Side chains at a nanobody interface with a YPEB domain protein

The target is the peptidase propeptide and YPEB domain-containing protein from unclassified Hyphomicrobiales.

Target sequence: MNMFPILALTAIGFVQPVAEPSMPKVEACLTAHEKREAIEERRAVQPLVALKAAGAGEKIRADLCKTEGGLVYLITTLGPNGHVSRVIVDAMSGQRMGAR

Starting nanobody, numbered sequentially along the chain: QVQLQESGGGLVQPGGSLRLSCAASGFTISSYDVGWVRQAPGEGREWVSAIFVRDGRTYYADSVKGRFTIARDNVKNTLYLLMDSLKSDDTAVYYCARMRSLDSDDPTDRSYWGQGTQVTVSS

The two are predicted to dock like this:
């Protein structure tokens, strides 16, 4: 009887993979003036809400950008070892949608 | 082939100045977010400055604001870091870096790093 190991991955008990939700495609980003207007008109939460939702890392810029699904914050973060990621936060809800 | 080559590092006394250069080849430097990352002995890498292609805005770490200036020469395809009022805490290897574009499907559109140039600030 042939016993064949089904799992070839010795790291499966070390880290469980986490699937991020589908990320929207980021289109044009608003100017500083348009961003202020969007926030004043409550079409976007305050930037601090989005920065907090983006999680750990130094946030070096936060842009308010259009997608087909509405406005999002695009937050560029610096992690350890010089890693750069871009976190997408829904502008209306302030909820993190994913990162790249 | 994308390459980044740093130069201009060296030994300098506190209060001194240096200009780092980063010659880019294989891509147009004005088409990407680019910047400078440093790594001090025994420490992780930290971004010290960047320039963003979309609006030309710059980023500086708090530790270097007012002392360092990032600049770009599109004719020479070269990025610069002008460092003034250097302190011993600025001692590090300085890397030029290109960030990947957001939403590109091109597999060569990724981050790239140079080999680094040593800056040593010592009396």
């Amino acid at each position: 009887m042939n016993m064949f190991p089904i799992l070839a991955l010795t790291a499966i008990g070390f880290v469980q993979p986490v699937a991020e939700p589908s990320m929207p495609k980021v289109e044009a980003c608003l100017t500083a003036h348009e961003k202020r207007e969007a926030i004043e008109e409550r079409r976007a939460v305050q930037p601090l809400v989005a920065l907090k939702a983006a999680g750990a890392g130094e946030k070096i810029r936060a842009d308010l950008c259009k997608t087909e699904g509405g406005l999002v914050y695009l937050i560029t973060t610096l992690g350890p070892n010089g890693h750069v990621s871009r976190v997408i936060v829904d502008a209306m809800s302030g909820q993190r949608m994913g990162a790249r | 082939q994308v390459q980044l080559q740093e130069s201009g590092g060296g030994l300098v006394q506190p209060g001194g100045s240096l200009r780092l250069s980063c010659a880019a080849s294989g891509f147009t430097i004005s088409s990407y977010d680019v910047g400078w990352v440093r790594q001090a002995p025994g420490e992780g890498r930290e971004w010290v400055s960047a320039i963003f292609v979309r609006d030309g805005r710059t980023y500086y770490a708090d530790s270097v604001k007012g002392r360092f200036t990032i600049a770009r020469d599109n004719v020479k395809n070269t990025l610069y870091l002008l460092m003034d009022s250097l302190k011993s805490d600025d001692t590090a290897v300085y890397y030029c870096a290109r960030m990947r574009s957001l939403d590109s499907d091109d597999p060569t559109d990724r981050s790239y790093w140079g080999q680094g140039t040593q800056v040593t600030v010592s009396s």

All structures and effects on binding reported here come from computation, not from experiment.

Round 1 changes the binder's Arg100 to Glu, in CDR3. This arginine lies against the target's own Arg100 and hydrogen bonds to its backbone. It also makes a main-chain hydrogen bond to target Arg86, despite their like charges. The variant ranks far worse, so the starting design remains the running best. No reliable bound structure emerges. An acid might seem a natural partner for these target arginines, but the long side chain's packing and bonding may matter more than charge.

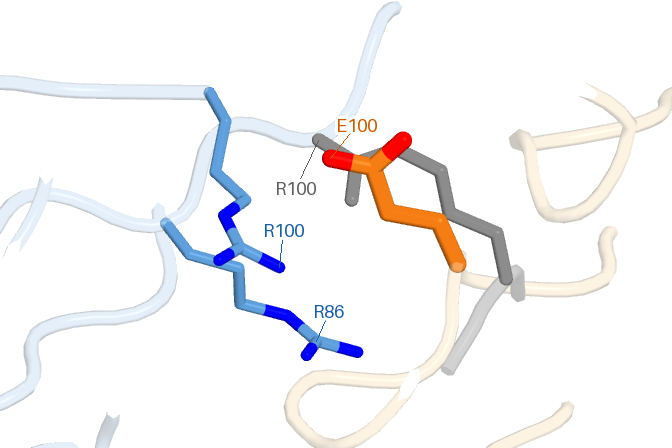
Arg100 to Glu, with the old side chain in gray, the new one in orange, and target Arg86 and Arg100 in blue. Dashes in these pictures mark polar contacts in a single prediction; the description keeps to bonds found in a majority of the models.

Round 2 changes Arg54 to Glu, in the binder's CDR2. The arginine touches target Cys29 and forms a salt bridge with target Asp63, while sitting near the positive charge of target Arg61. The substitution is predicted to be very harmful. The binder's placement becomes uncertain, but a plausible cause is repulsion between the new carboxylate and Asp63.

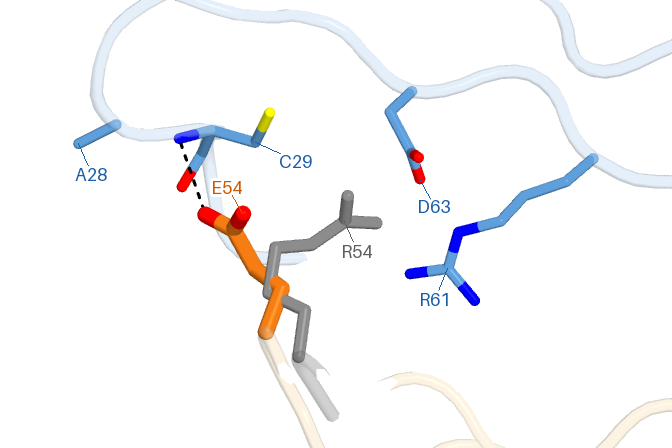
Arg54 to Glu, with target Cys29, Arg61 and Asp63.

Round 3 changes the same binder residue, Arg54, to Asp, again replacing the partner of target Asp63. This design ranks lower than the running best. Its contacts cannot be assigned with confidence, though the shorter acid probably shares the difficulty of bringing negative charge close to Asp63.

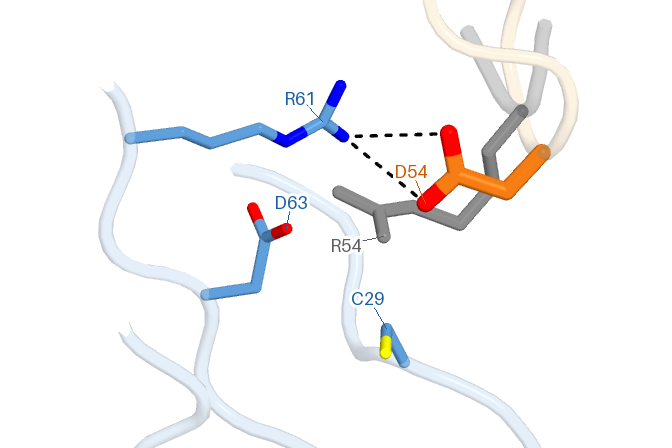
Arg54 to Asp, with target Cys29, Arg61 and Asp63.

Round 4 changes Tyr59 to Phe, in CDR2. The binder's tyrosine hydrogen bonds to target Glu58 and rests on target Ile60 and Leu78. The substitution is predicted to be harmless, but brings no gain and is not kept. Phenylalanine retains the hydrophobic contacts and loses the hydrogen bond, while the backbone of binder Arg45 gains one to target Asn81. The ring seems to matter more here than the hydroxyl.

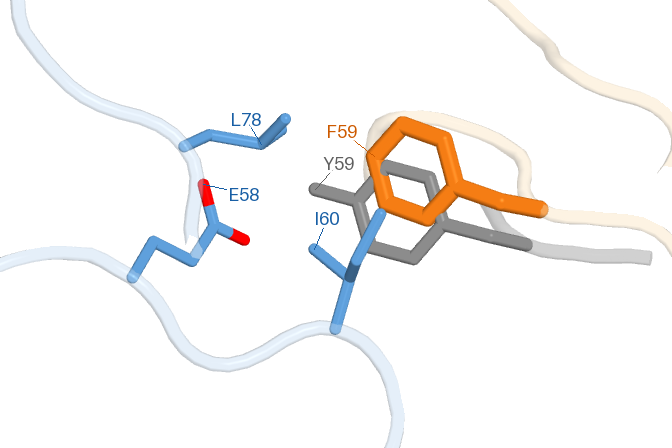
Tyr59 to Phe, with target Glu58, Ile60 and Leu78.

Round 5 changes Asp103 to Arg, in CDR3, where the aspartate hydrogen bonds to the backbone of target Val26. The variant ranks about level, and the running best stands. The arginine finds no lasting partner, and binder Arg100 loses its bond to the backbone of target Arg100. Meanwhile, binder Arg45 gains backbone hydrogen bonds to target Asn81 and Gly82, and binder Met99 meets target Arg86. These shifts may offset one another, or position 103 may simply contribute little.

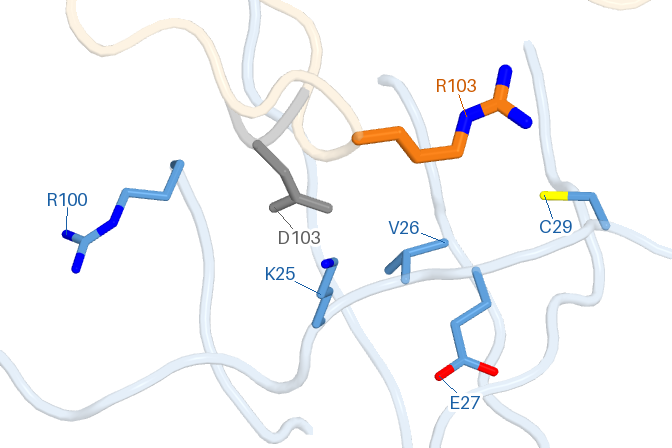
Asp103 to Arg, with target Lys25, Val26, Glu27, Cys29 and Arg100.

Round 6 changes Phe52 to Tyr, adding a hydroxyl to a CDR2 ring that lies against target Ile60 and Arg61. This is predicted to impair binding severely. There is no dependable model of the complex, but the site may offer the hydroxyl neither room nor a hydrogen-bonding partner.

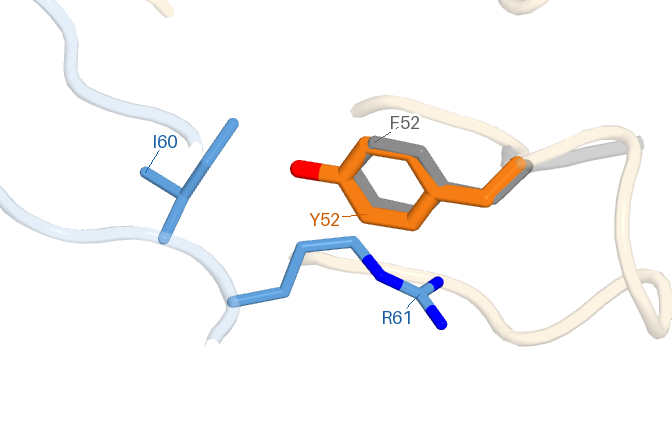
Phe52 to Tyr, laid onto the running best's pose, with target Ile60 and Arg61.

Round 7 changes Asp55 to Trp, also in CDR2. The aspartate forms a salt bridge with target Arg61 and lies near the like-charged target Asp63. The design ranks far lower, and its bound arrangement is unresolved. Losing the charge pair and forcing a bulky indole into a polar spot could both contribute.

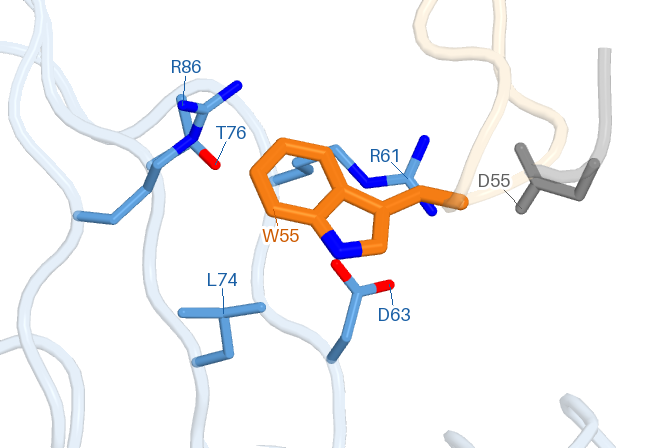
Asp55 to Trp, laid onto the running best's pose, with target Arg61, Asp63, Leu74, Thr76 and Arg86.

Round 8 changes Asp33 to Gly, in CDR1, where the aspartate makes a salt bridge with target Arg86. The prediction is that this is very harmful. The binder cannot be placed reliably. Glycine has no side chain to answer the arginine's charge, which is the likely cost, and it may also loosen the loop.

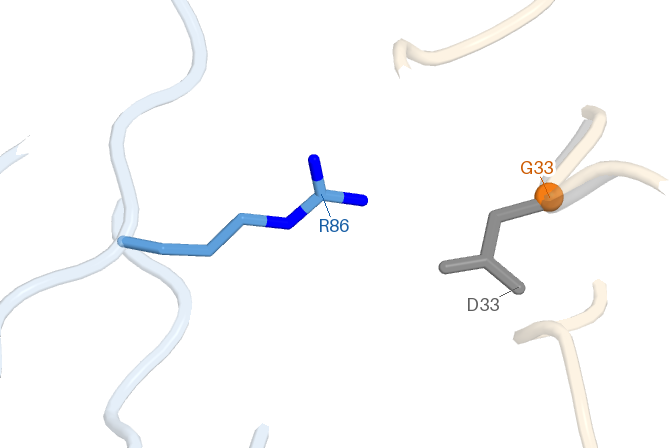
Asp33 to Gly, laid onto the running best's pose, with target Arg86.

Round 9 changes the binder's Arg54 to Ala, trimming the side chain that touches Cys29, pairs with Asp63 and approaches Arg61 on the target. The variant ranks higher and becomes the running best. Alanine only grazes Arg61. Binder Arg45 gains backbone hydrogen bonds to target Asn81 and Gly82, binder Tyr59 settles against target Glu58, and binder Asp55 is no longer close to Asp63. Binder Arg100 and Asp103 lose their hydrogen bonds to the target backbone. The salt bridge thus appears dispensable, and a small neutral residue probably suits a spot where either charge has a like-charged neighbor.

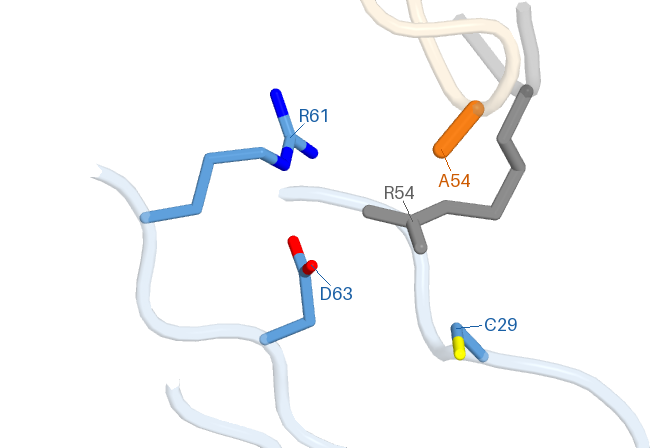
Arg54 to Ala, with target Cys29, Arg61 and Asp63.

Round 10, with Ala54 carried forward, changes the binder's Phe52 to Met, replacing the ring that meets target Ile60 and Arg61. The result ranks far worse and yields no trustworthy geometry. Methionine is hydrophobic too, so the site may need the flat, rigid surface of a ring.

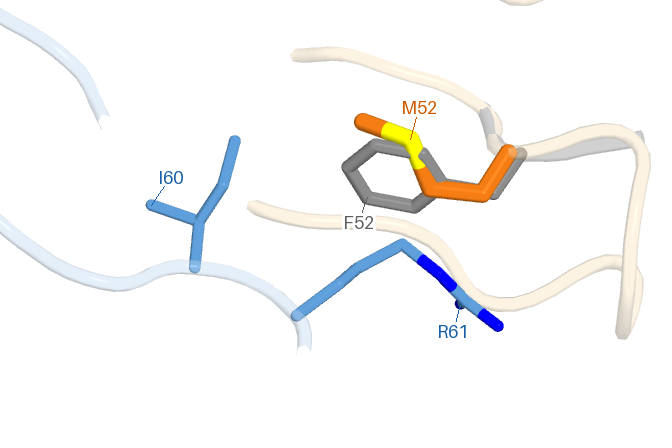
Phe52 to Met, laid onto the running best's pose, with target Ile60 and Arg61.

Round 11 changes Leu102 to Tyr, in CDR3. In the running best, the leucine contacts target Leu74 and Arg86. The substitution is predicted to improve binding greatly, and it joins Ala54 in a new running best. Tyrosine keeps those contacts and also reaches target Met23, Val26, Ile88 and Arg100. It hydrogen bonds to the backbone of target Pro24, and its own backbone bonds to target Arg100. Binder Asp103 also regains its bond to the Val26 backbone. The larger ring likely fills a mostly hydrophobic patch that leucine only partly covers, with the hydroxyl anchoring its far end.

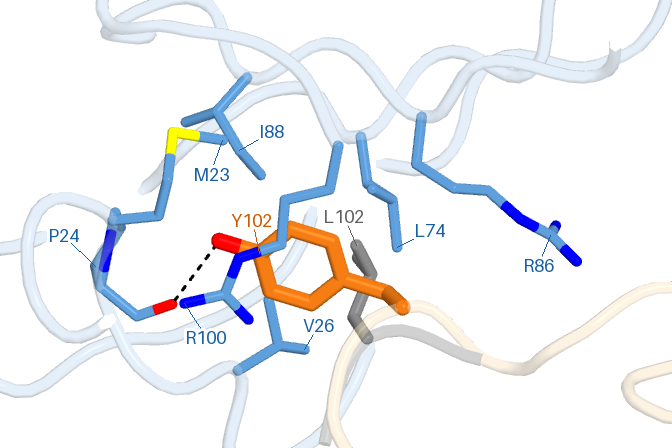
Leu102 to Tyr, with target Met23, Pro24, Val26, Leu74, Arg86, Ile88 and Arg100.

Round 12 changes the binder's Tyr102 to Ser. The tyrosine spans the patch around target Val26, Leu74 and Ile88 and bonds to target Pro24. Serine ranks far lower, with no well-defined complex to inspect. It has a hydroxyl, but is presumably too short to reach Pro24 or cover the patch.

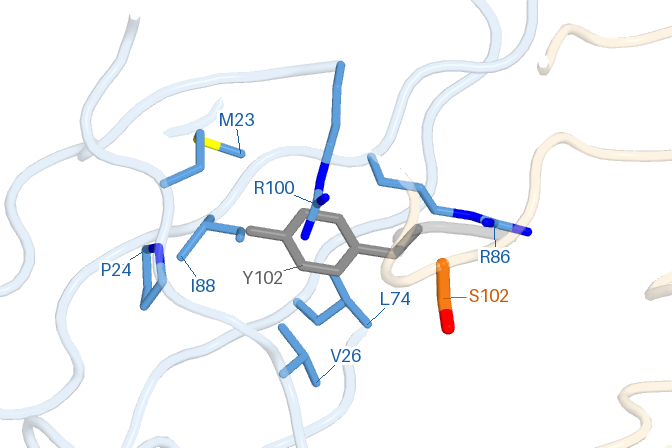
Tyr102 to Ser, with target Met23, Pro24, Val26, Leu74, Arg86, Ile88 and Arg100.

Round 13 changes Tyr102 to Val, putting a small branched hydrophobe in place of the binder's ring on that same patch. This is predicted to be strongly harmful. Valine keeps only the contact with target Leu74 and the backbone hydrogen bond to target Arg100, and binder Asp103 loses its bond to target Val26. Hydrophobic character without reach appears insufficient.

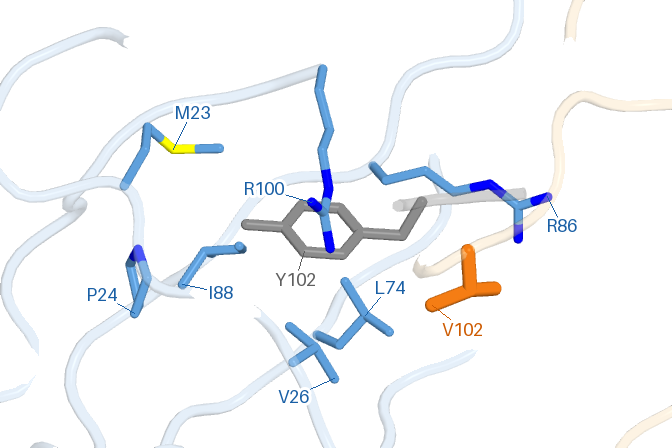
Tyr102 to Val, with target Met23, Pro24, Val26, Leu74, Arg86, Ile88 and Arg100.

Round 14 changes the binder's Tyr102 to Lys, at a position whose ring touches target Arg86 and Arg100 as well as the hydrophobic residues. The variant ranks far below the running best. Lysine lies along target Leu74 and Arg86 and keeps the backbone bond to target Arg100, but loses the tyrosine's other contacts. Binder Asp103 now touches target Val26 without hydrogen bonding to it. A thin chain probably cannot replace the ring's surface, and its positive charge may be unwelcome beside the arginines.

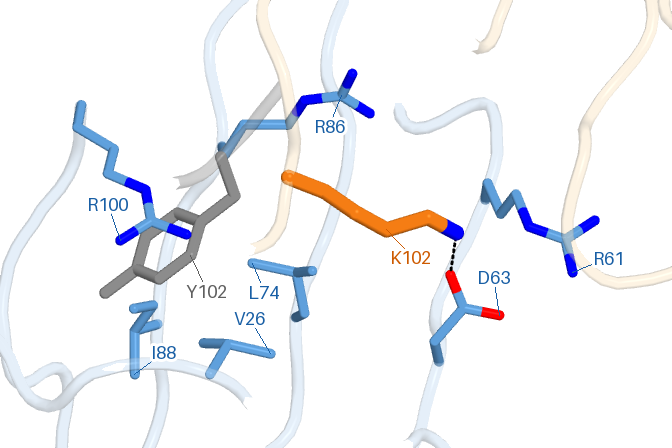
Tyr102 to Lys, with target Val26, Arg61, Asp63, Leu74, Arg86, Ile88 and Arg100.

Round 15 changes the binder's Asp33 to Tyr, replacing the salt-bridge partner of target Arg86. Binding is predicted to be badly impaired, and the binder's position is left in doubt. Since both tiny glycine and large tyrosine fare poorly here, the missing negative charge is the simplest shared explanation.

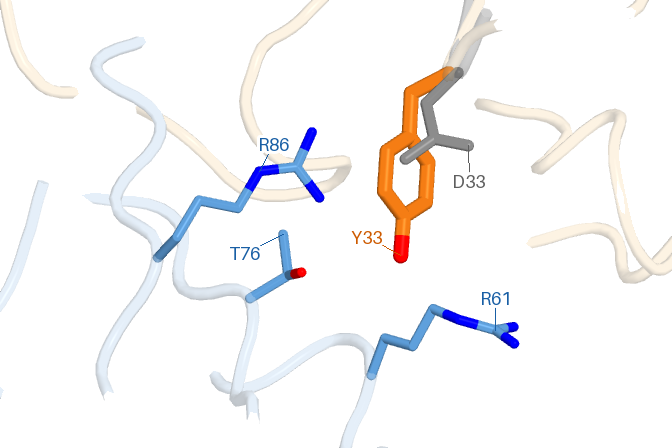
Asp33 to Tyr, laid onto the running best's pose, with target Arg61, Thr76 and Arg86.

Round 16 changes Phe52 to Trp, enlarging the binder's ring beside target Ile60 and Arg61. The design ranks worse. Tryptophan touches the same residues, so the contacts alone do not explain the drop. Taken with tyrosine and methionine, it suggests a site closely matched to the size and shape of a plain phenyl ring.

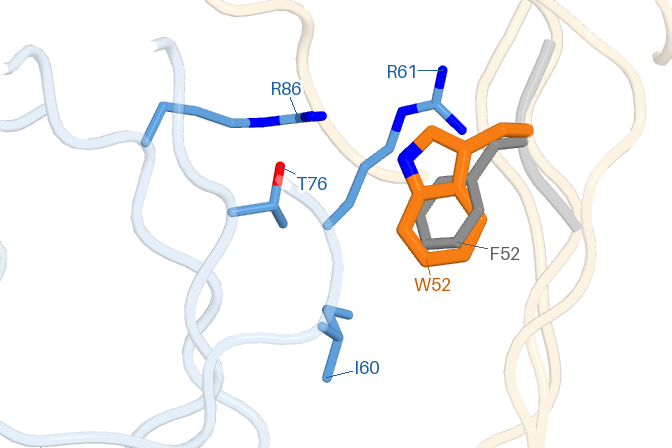
Phe52 to Trp, with target Ile60, Arg61, Thr76 and Arg86.

Round 17 changes Val53 to Ala, at a CDR2 position with no consistent target contact. The substitution is predicted to be helpful, and the running best now carries it along with Ala54 and Tyr102. Alanine makes no lasting contact either, so the interface gives no direct explanation. An effect on the loop's shape is possible, but remains a guess.

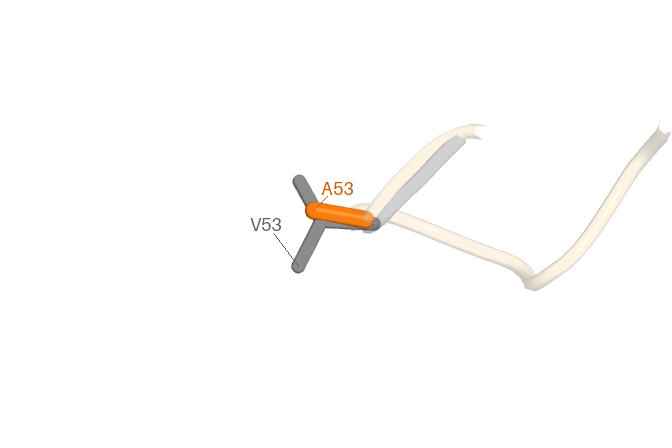
Val53 to Ala, with no target residue near enough to be drawn.

Round 18 changes Met99 to Leu, in CDR3, where the methionine rests against target Val84. The variant ranks much lower and is set aside. Leucine still touches Val84. Binder Trp113 gains contact with target Gly82, binder Arg45 loses its backbone hydrogen bond to that glycine, and binder Arg57 no longer has its charge close to target Arg61. These mixed changes do not readily explain so large a drop, though branched leucine may fit less easily than flexible methionine.

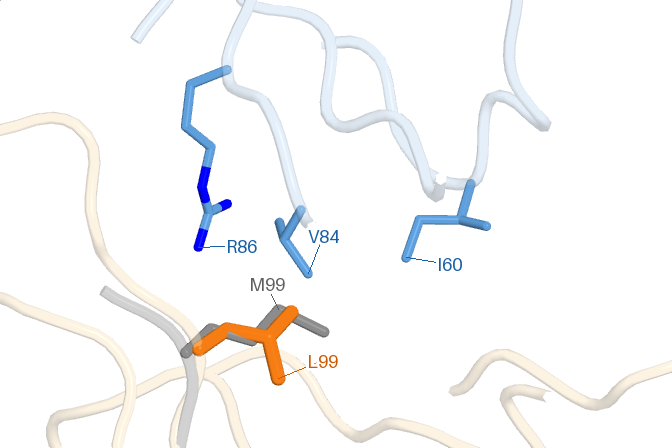
Met99 to Leu, with target Ile60, Val84 and Arg86.

Round 19 changes Tyr102 to Ser again, now in the binder carrying Ala53. The tyrosine still covers the patch around target Leu74 and bonds to target Pro24. The substitution is predicted to impair binding sharply. This time the contacts can be read: serine keeps just the contact with target Arg86 and the backbone bond to target Arg100. Binder Arg100 and Ser104 gain hydrogen bonds to target Arg100, while binder Asp103 leaves target Lys25. The new bonds apparently cannot make up for the lost ring.

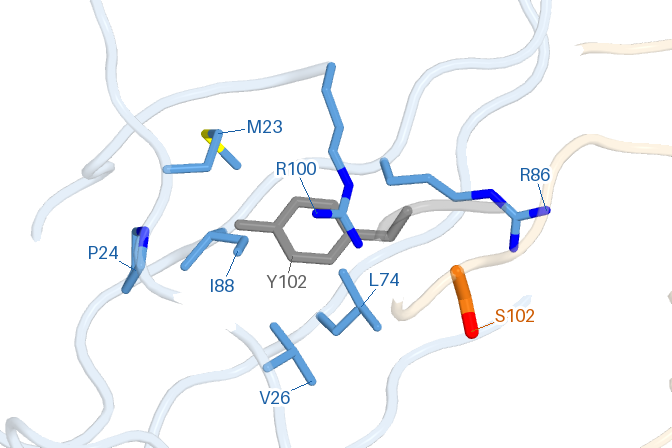
Tyr102 to Ser in the Ala53 design, with target Met23, Pro24, Val26, Leu74, Arg86, Ile88 and Arg100.

The best design overall is that of round 17, which combines Val53 to Ala, Arg54 to Ala and Leu102 to Tyr. It ranks far higher than the start, and its interface is predicted with confidence.

Final sequence: QVQLQESGGGLVQPGGSLRLSCAASGFTISSYDVGWVRQAPGEGREWVSAIFAADGRTYYADSVKGRFTIARDNVKNTLYLLMDSLKSDDTAVYYCARMRSYDSDDPTDRSYWGQGTQVTVSS

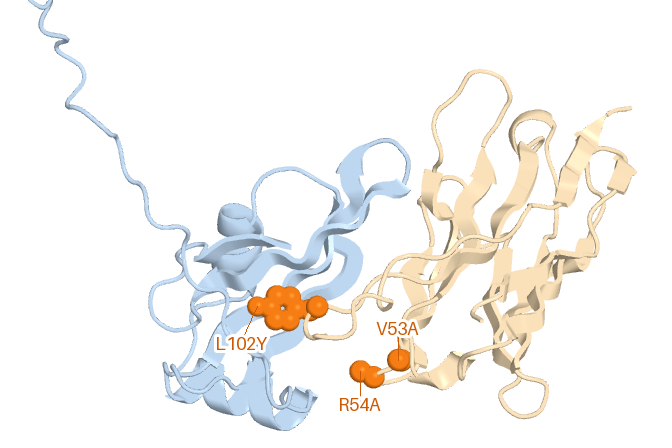
The whole final complex, with the target in pale blue, the binder in pale orange, and the binder's Ala53, Ala54 and Tyr102 side chains as orange spheres.

Against this target, the predictions favor aromatic side chains on hydrophobic patches and acids placed to meet particular arginines. Binder Tyr102 brings the largest predicted gain, covering target Met23, Val26, Leu74 and Ile88, lying against target Arg86 and Arg100, and bonding to the backbone of target Pro24. Leucine, valine, serine and lysine all rank far below it. Binder position 52 does best with phenylalanine against target Ile60 and Arg61, whereas position 59 accepts either tyrosine or phenylalanine over target Ile60 and Leu78. The favored acids are binder Asp33, facing target Arg86, and binder Asp55, facing target Arg61.

The predictions also favor keeping binder Met99 on target Val84 and binder Arg100 beside target Arg86 and Arg100. Alanine is preferred at binder positions 53 and 54 among the residues compared, and position 103 tolerates a charge reversal in the starting design. In the final model, framework Arg45 and Trp47 hold the region around target Gly82, and binder Arg57 bonds to the backbone of target Ile60, although no substitution tests these positions.

What the predictions advise against is removing the acids at binder positions 33 and 55, adding an acid at 54 or 100, giving up the ring at 102, or assuming that a conservative exchange at 52 or 99 will be harmless.